# A helical minibinder on the sheet of S-adenosylmethionine decarboxylase

The surface covered by the binder was a face of β-sheet on the S-adenosylmethionine decarboxylase proenzyme from Bacteria candidate phyla. Its strands presented many histidines among valines, leucines and small polar residues, with a tryptophan and a loop phenylalanine to one side.

Target sequence: MEQSTPIINHFVALIRLAGVDDWGNLASNLAESLIQKLNLTVIKSDSHNFSPHGETRVYLLSQSHLAIHTWPEDGVMHVDLVTCSEANLGQFEEGVRPDFLREKIIDLQARKV

Starting minibinder, 63 residues: SSEELIRIVLERLAEIAYRKYEKTGNEKFKEIYESALREAEYFNGDPKVPKIIYIYTQELAEN

The predicted pose of the binder on its target:
Amino acid sequence: MEQSTPIINHFVALIRLAGVDDWGNLASNLAESLIQKLNLTVIKSDSHNFSPHGETRVYLLSQSHLAIHTWPEDGVMHVDLVTCSEANLGQFEEGVRPDFLREKIIDLQARKV
Amino acid sequence: SSEELIRIVLERLAEIAYRKYEKTGNEKFKEIYESALREAEYFNGDPKVPKIIYIYTQELAEN
Repeated sequence: MEQSTPIINHFVALIRLAGVDDWGNLASNLAESLIQKLNLTVIKSDSHNFSPHGETRVYLLSQSHLAIHTWPEDGVMHVDLVTCSEANLGQFEEGVRPDFLREKIIDLQARKV
Repeated sequence: SSEELIRIVLERLAEIAYRKYEKTGNEKFKEIYESALREAEYFNGDPKVPKIIYIYTQELAEN
């Protein structure tokens, strides 16, 4: 008997922001807020700084991941969540709009992959 | 390492693309699969990779 493949949901958001002073701190705070809100379990995490700009932060989850990419030069952040949880697009979209980020958001486009 | 985690992201993107190709027969998804695997194999810190991930996730999203 084949075990059924777990349901895997893939959500992405592209967020344009203004007035960000510390993109790394913002990205980590957003990731941790989203992890808490969606009750995700992180196995390990790390970040990669690109030259001359930008960072990718990856949180390895059980059979999935959360990755955040920043382009400070363009004022843009991309959130890439693959999850085995039963979260839906609306919960994801609300999760990427925490109060500390909301005042900085110029535009946010969330999609299910 | 951070590079290892980025390679994992690319490999999972490739898997997602392949499953979509299997379900739909859409050759674009097969191209994404092949490209994502190549990017994972050769990733060496090139800053183009986060943009490639963004573009592919957008192309894989249902309209």

The binder's first helix ran from target Asp46 and His48, past Val58 and His65, toward His10. Its third helix covered target Trp71, His69, His78 and Val12, and the loop preceding that helix rested against target Phe50. Each candidate introduced one or two swaps into the working design, the best found up to that point, and was compared with it. All structures and binding effects described here were computed, and none was measured.

## The starts of the first and third helices

The first candidate combined S2G and K51R. Binder Ser2, at the start of the first helix, lay against target Asp46, Ser47 and His48, hydrogen bonding to His48 and, through its backbone, to Asp46. Binder Lys51, in the third helix, only grazed target Trp71. The pair was predicted to be advantageous, and both swaps entered the working design. Gly2 kept just the backbone hydrogen bond, while Arg51 settled against target Trp71 and formed a salt bridge with Asp74. Arginine's flat, charged end suits an aromatic ring beside an acid, which may explain the gain, although neither swap was tested alone.

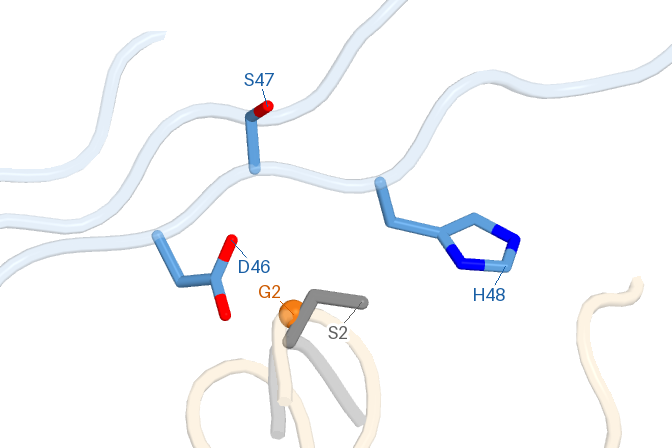
The S2G swap, with the old side chain in gray, the new residue in orange, and target Asp46, Ser47 and His48 in blue. Throughout, dashed lines are the polar contacts of just the one model drawn; the description keeps to bonds found in a majority of the models.

P50Y replaced the proline early in the third helix, which nestled among target Phe50, His69 and Trp71. It was predicted to be severely damaging. The binder could no longer be placed reliably, probably because a site that fitted proline's compact ring had too little room for tyrosine.

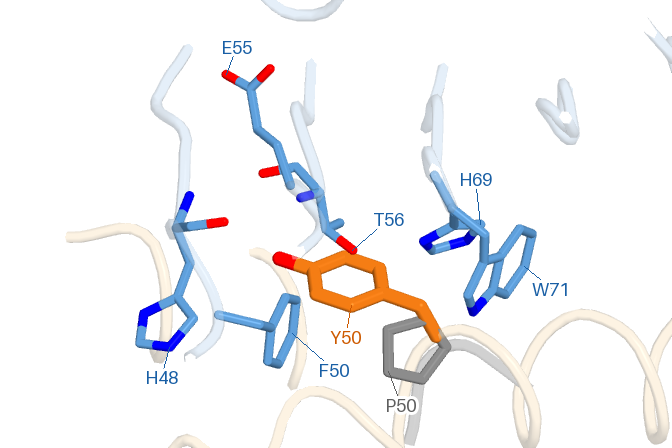
P50Y overlaid on the earlier pose, near target Phe50, His69 and Trp71.

## The binder's loop and the edges of the interface

K20R altered a first-helix lysine that contacted target Val113, and G45A, made with it, altered a loop glycine that brushed target His48 and Phe50. Together they were predicted to be highly damaging, and no dependable binding arrangement emerged. The loop may have needed glycine's backbone freedom, but the arginine could also have been responsible.

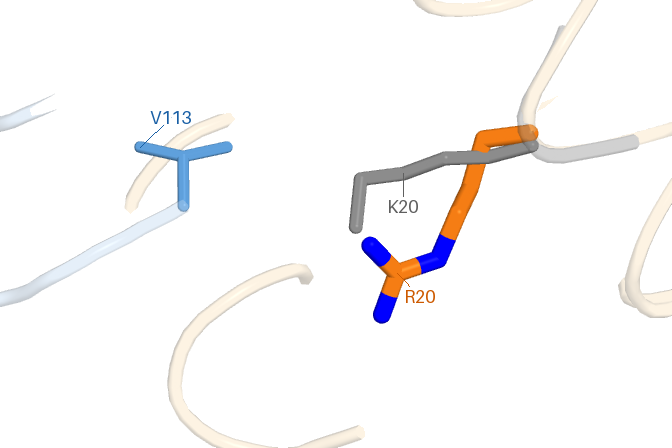
K20R overlaid on the earlier pose, beside target Val113.

The next candidate paired S1D, at a terminal serine lightly touching target Asp46, with P47L, at a loop proline resting on target Phe50. The predicted effect was very damaging, with the binder's position left uncertain. An aspartate might have been repelled by target Asp46, or removing the proline might have loosened the loop.

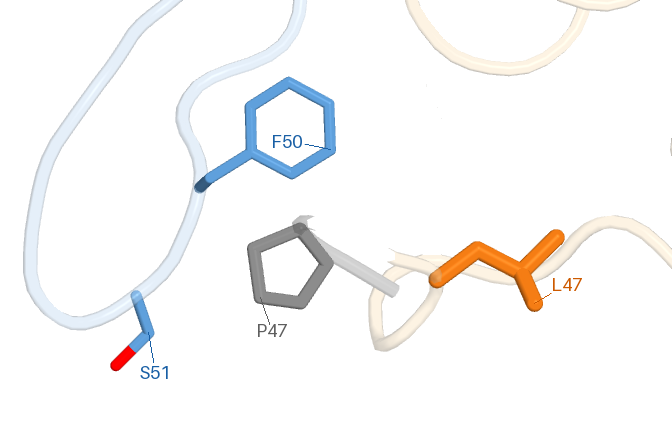
P47L superimposed on the earlier pose, with target Phe50 and Ser51.

Binder Phe43, in the same loop, also lay against target Phe50. Swapping it alone, as F43K, was predicted to be severely damaging. No convincing complex formed in the model, suggesting that a flexible, charged side chain could not replace the contact between aromatic rings.

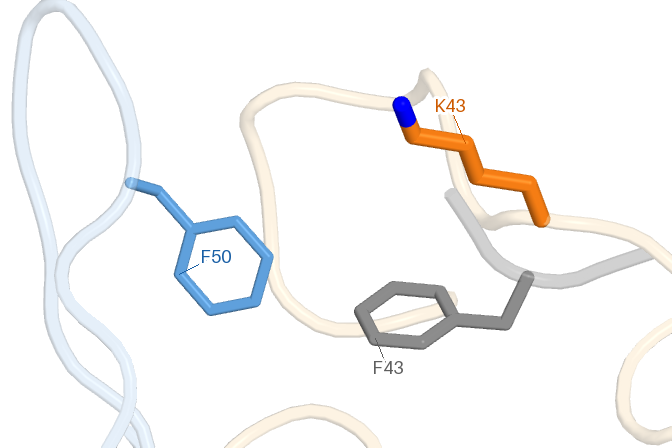
F43K superimposed on the earlier pose, next to target Phe50.

## The helix ends and the second helix

E3I changed a first-helix glutamate that contacted target His48, while L60M changed a leucine late in the third helix that just reached target Val113. This candidate was predicted to be advantageous and became the working design. Ile3 retained the His48 contact, and Met60 lightly touched target His10 and Val113. Elsewhere, binder Ile16 shifted from target His10 to Val82, and binder Arg12 lost its packing against target His65. A nonpolar side chain may have covered the His48 ring better than glutamate, though the contributions of the two swaps could not be separated.

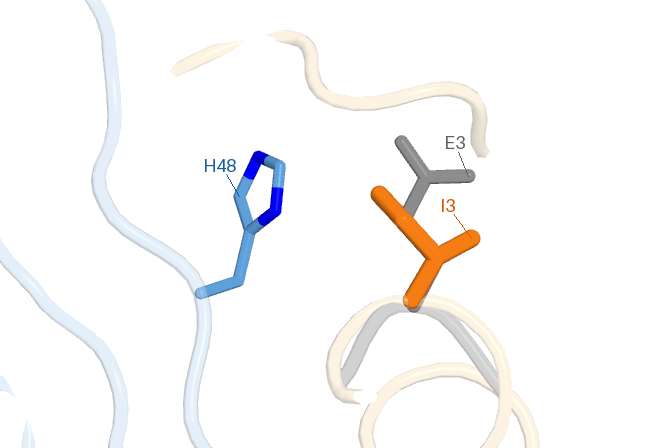
The E3I swap beside target His48.

Y33H concerned a tyrosine in the binder's second helix that made no consistent contact with the target. It was predicted to be highly damaging, and the binder lost its well-defined placement. Interface contacts did not explain this; the tyrosine may have supported the binder's own fold.

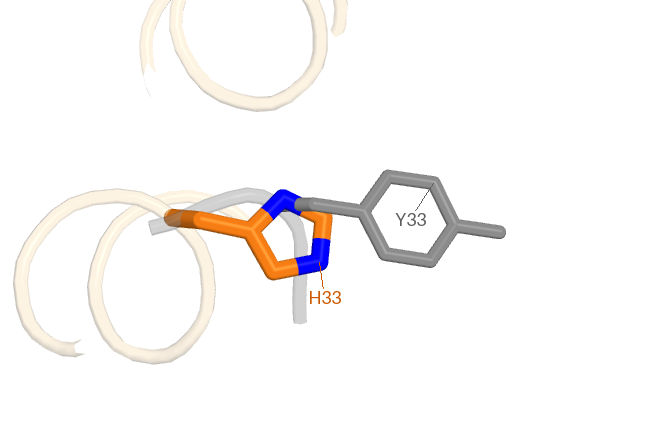
The Y33H swap, with no target residue close enough to be drawn.

## Along the first helix

G2E and L5K were introduced together. Binder Gly2 made its backbone hydrogen bond to target Asp46, and binder Leu5 sat against target Ser45, Asp46, Val58 and Leu60. The combination was predicted to be severely damaging and gave no trustworthy pose. Plausible causes were a lysine charge on a partly hydrophobic patch and a glutamate beside the target's aspartate.

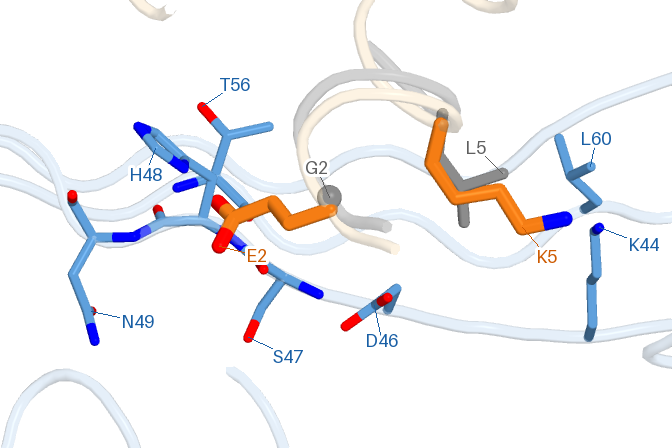
L5K and G2E overlaid on the earlier pose, near target Lys44, Asp46, His48 and Leu60.

R12F replaced a first-helix arginine that lay against target Ser64 and hydrogen bonded to its backbone. It came with F43T, at the loop position facing target Phe50. The prediction was again very damaging, with no reliable placement. Given the result of F43K, losing binder Phe43 may have been sufficient, so the effect of phenylalanine at position 12 remained unknown.

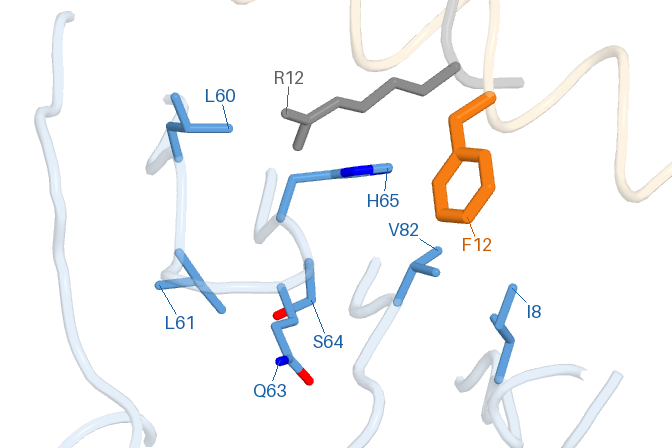
The R12F swap among target Leu60, Gln63, Ser64 and His65.

Farther along the helix, L13M altered a leucine that skimmed target His10, His65 and Asp80, and I16L altered the isoleucine on target Val82. These swaps were predicted to be highly damaging. Met13 had no stable target contact, and Leu16 only grazed target His10, His65 and Val82. Although the third helix gained some packing, binder Ile3, Ile8 and Pro47 lost their contacts with target His48, Leu60 and Phe50, respectively. Since both positions stayed hydrophobic, side-chain shape probably mattered to how the binder was seated.

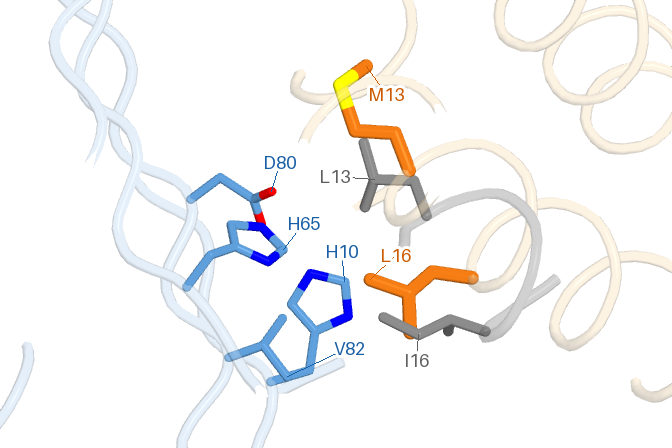
I16L and L13M with target His10, His65, Asp80 and Val82.

## The third helix and its flanking loops

Y54W enlarged a third-helix tyrosine lying on target Leu14 and His78, while A61L enlarged an alanine just past the helix, against target Val113. The result was predicted to be severely damaging. Trp54 kept target Leu14 but exchanged His78 for Trp71 and Val76. Leu61 reached target Leu14 and Gln109 and made a backbone hydrogen bond to Arg111. Other contacts appeared too, but binder Leu5 and Ile8 left target Leu60, and binder Pro47 left target Phe50. The added bulk seemed to shift the binder at the expense of its existing fit.

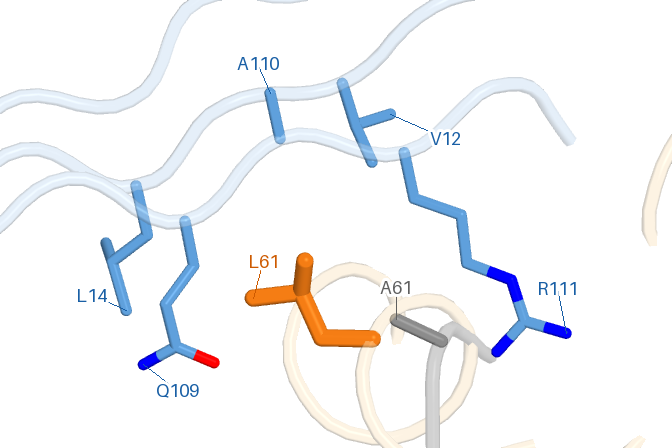
A61L with the old binder laid onto the new pose, near target Leu14, Gln109 and Arg111.

Another candidate joined D46V, at a binder loop aspartate in slight contact with target Phe50, to T57M, at a third-helix threonine seated on target Val12 and His78. It was predicted to be very damaging, and its binding mode was unresolved. Methionine may have been too long for the space above the sheet, or valine may have distorted the loop.

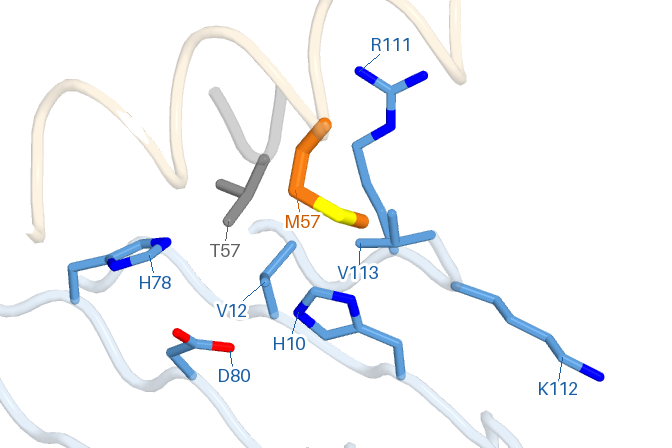
T57M overlaid on the earlier pose, with target His10, Val12, His78 and Asp80.

I53F and E62M changed a third-helix isoleucine on target His69 and a tail glutamate that brushed target Arg111. In combination they were predicted to be highly damaging. Both new residues kept those partners and binder Tyr54 gained target Trp71, yet binder Pro47 lost target Phe50, and binder Pro50 lost target His69 and Trp71. The larger ring at position 53 may have propped the prolines away from the surface.

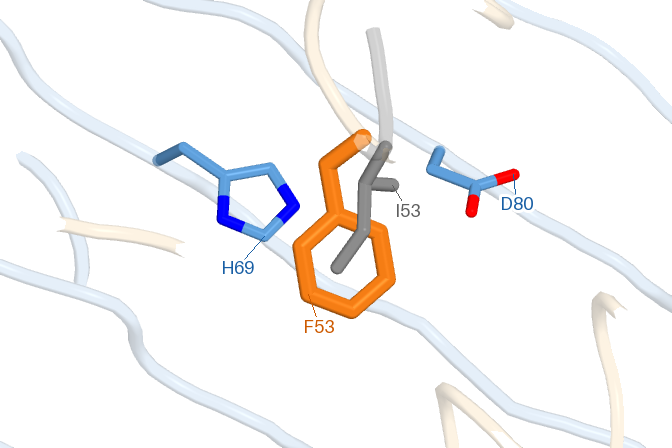
The I53F swap beside target His69 and Asp80.

## The side of the first helix

I3W returned to the binder isoleucine that rested on target His48. This single swap was predicted to be severely damaging, leaving no credible docked arrangement. Because both glutamate and isoleucine had been accommodated here, tryptophan's size was the likely problem.

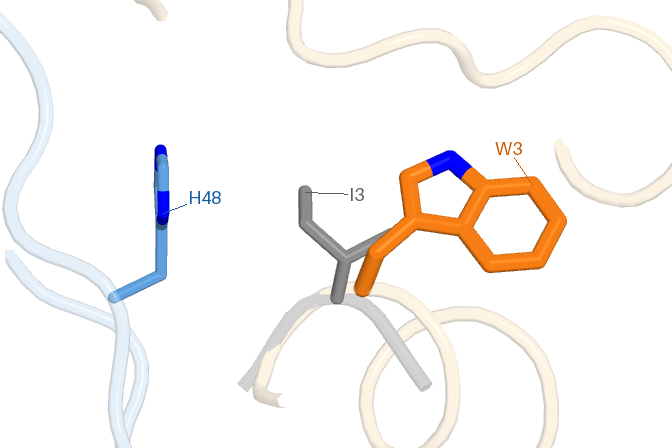
The I3W swap next to target His48.

R12H replaced the binder arginine that contacted target Ser64 and bonded to its backbone. It was predicted to be advantageous and was carried into the working design. His12 gave up that bond but lay against both target Ser64 and His65, hydrogen bonding to the latter. A compact polar ring apparently suited this site well enough to offset the loss of contact between binder Leu5 and Ile8 and target Leu60.

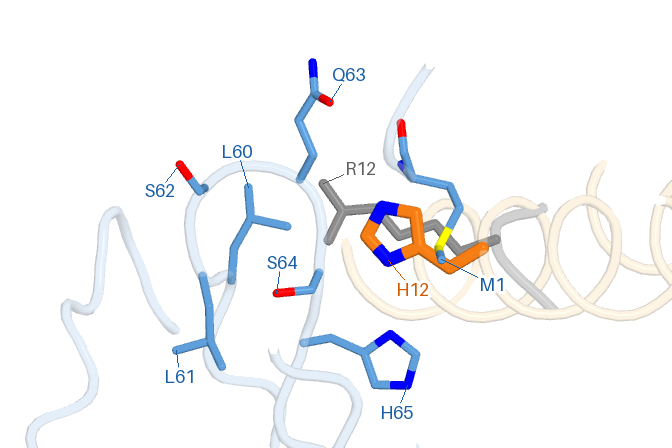
The R12H swap with target Gln63, Ser64 and His65.

E15K reversed the charge of a first-helix glutamate that had no persistent target contact. The swap was predicted to be highly damaging. Lys15 had no regular partner either, so the contacts offered no explanation, though altered electrostatics was a possibility.

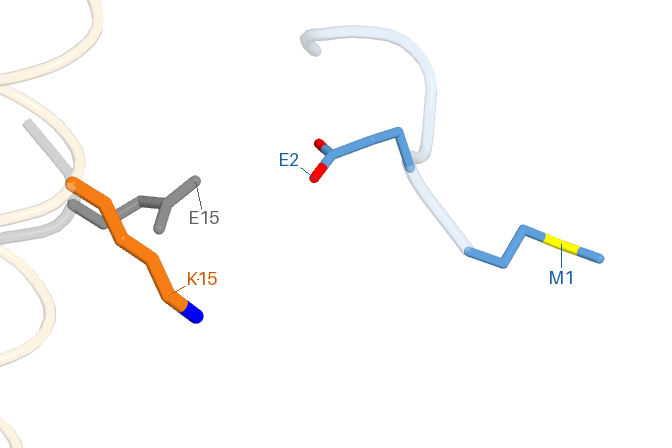
The E15K swap near target Met1 and Glu2.

## The interface as a whole

The best design carried S2G, E3I, R12H, K51R and L60M. It was predicted to bind far better than the starting design, with a confidently modelled interface.

Final sequence: SGIELIRIVLEHLAEIAYRKYEKTGNEKFKEIYESALREAEYFNGDPKVPRIIYIYTQEMAEN

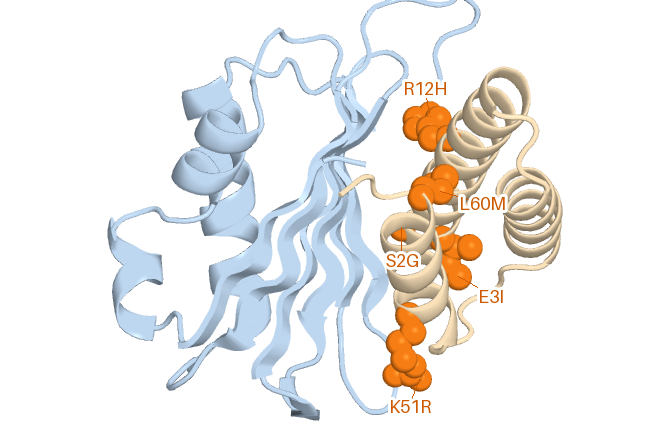
The final complex, with the target in pale blue, the binder in pale orange and the side chains that differ from the start as orange spheres.

The predictions favored two helices lying closely on the sheet, with side chains sized to fit. On the binder's first helix, this meant a backbone hydrogen bond from Gly2 to target Asp46, a medium-sized side chain such as Ile3 on target His48, aliphatic residues at positions 5, 6, 9, 13 and 16, and His12 bonding to target His65. Around target Phe50, they favored an aromatic residue at binder position 43 and compact prolines at 47 and 50. The preferred third helix placed Arg51 by target Trp71 and Asp74, Ile53 on His69, Tyr54 on Leu14 and His78, and the small Thr57 on Val12. Beyond it, binder Glu62 paired its backbone with that of target Lys112.

The clearest changes to avoid, each tested alone, were large aromatics at binder positions 3 and 50, lysine at 43 or 15, and histidine at 33. Paired swaps argued less directly against added bulk on the third helix, charges at positions 2 and 5, and reshaping the loop or positions 13 and 16. In these models, new contacts did not compensate when the binder's Pro47 was drawn away from target Phe50.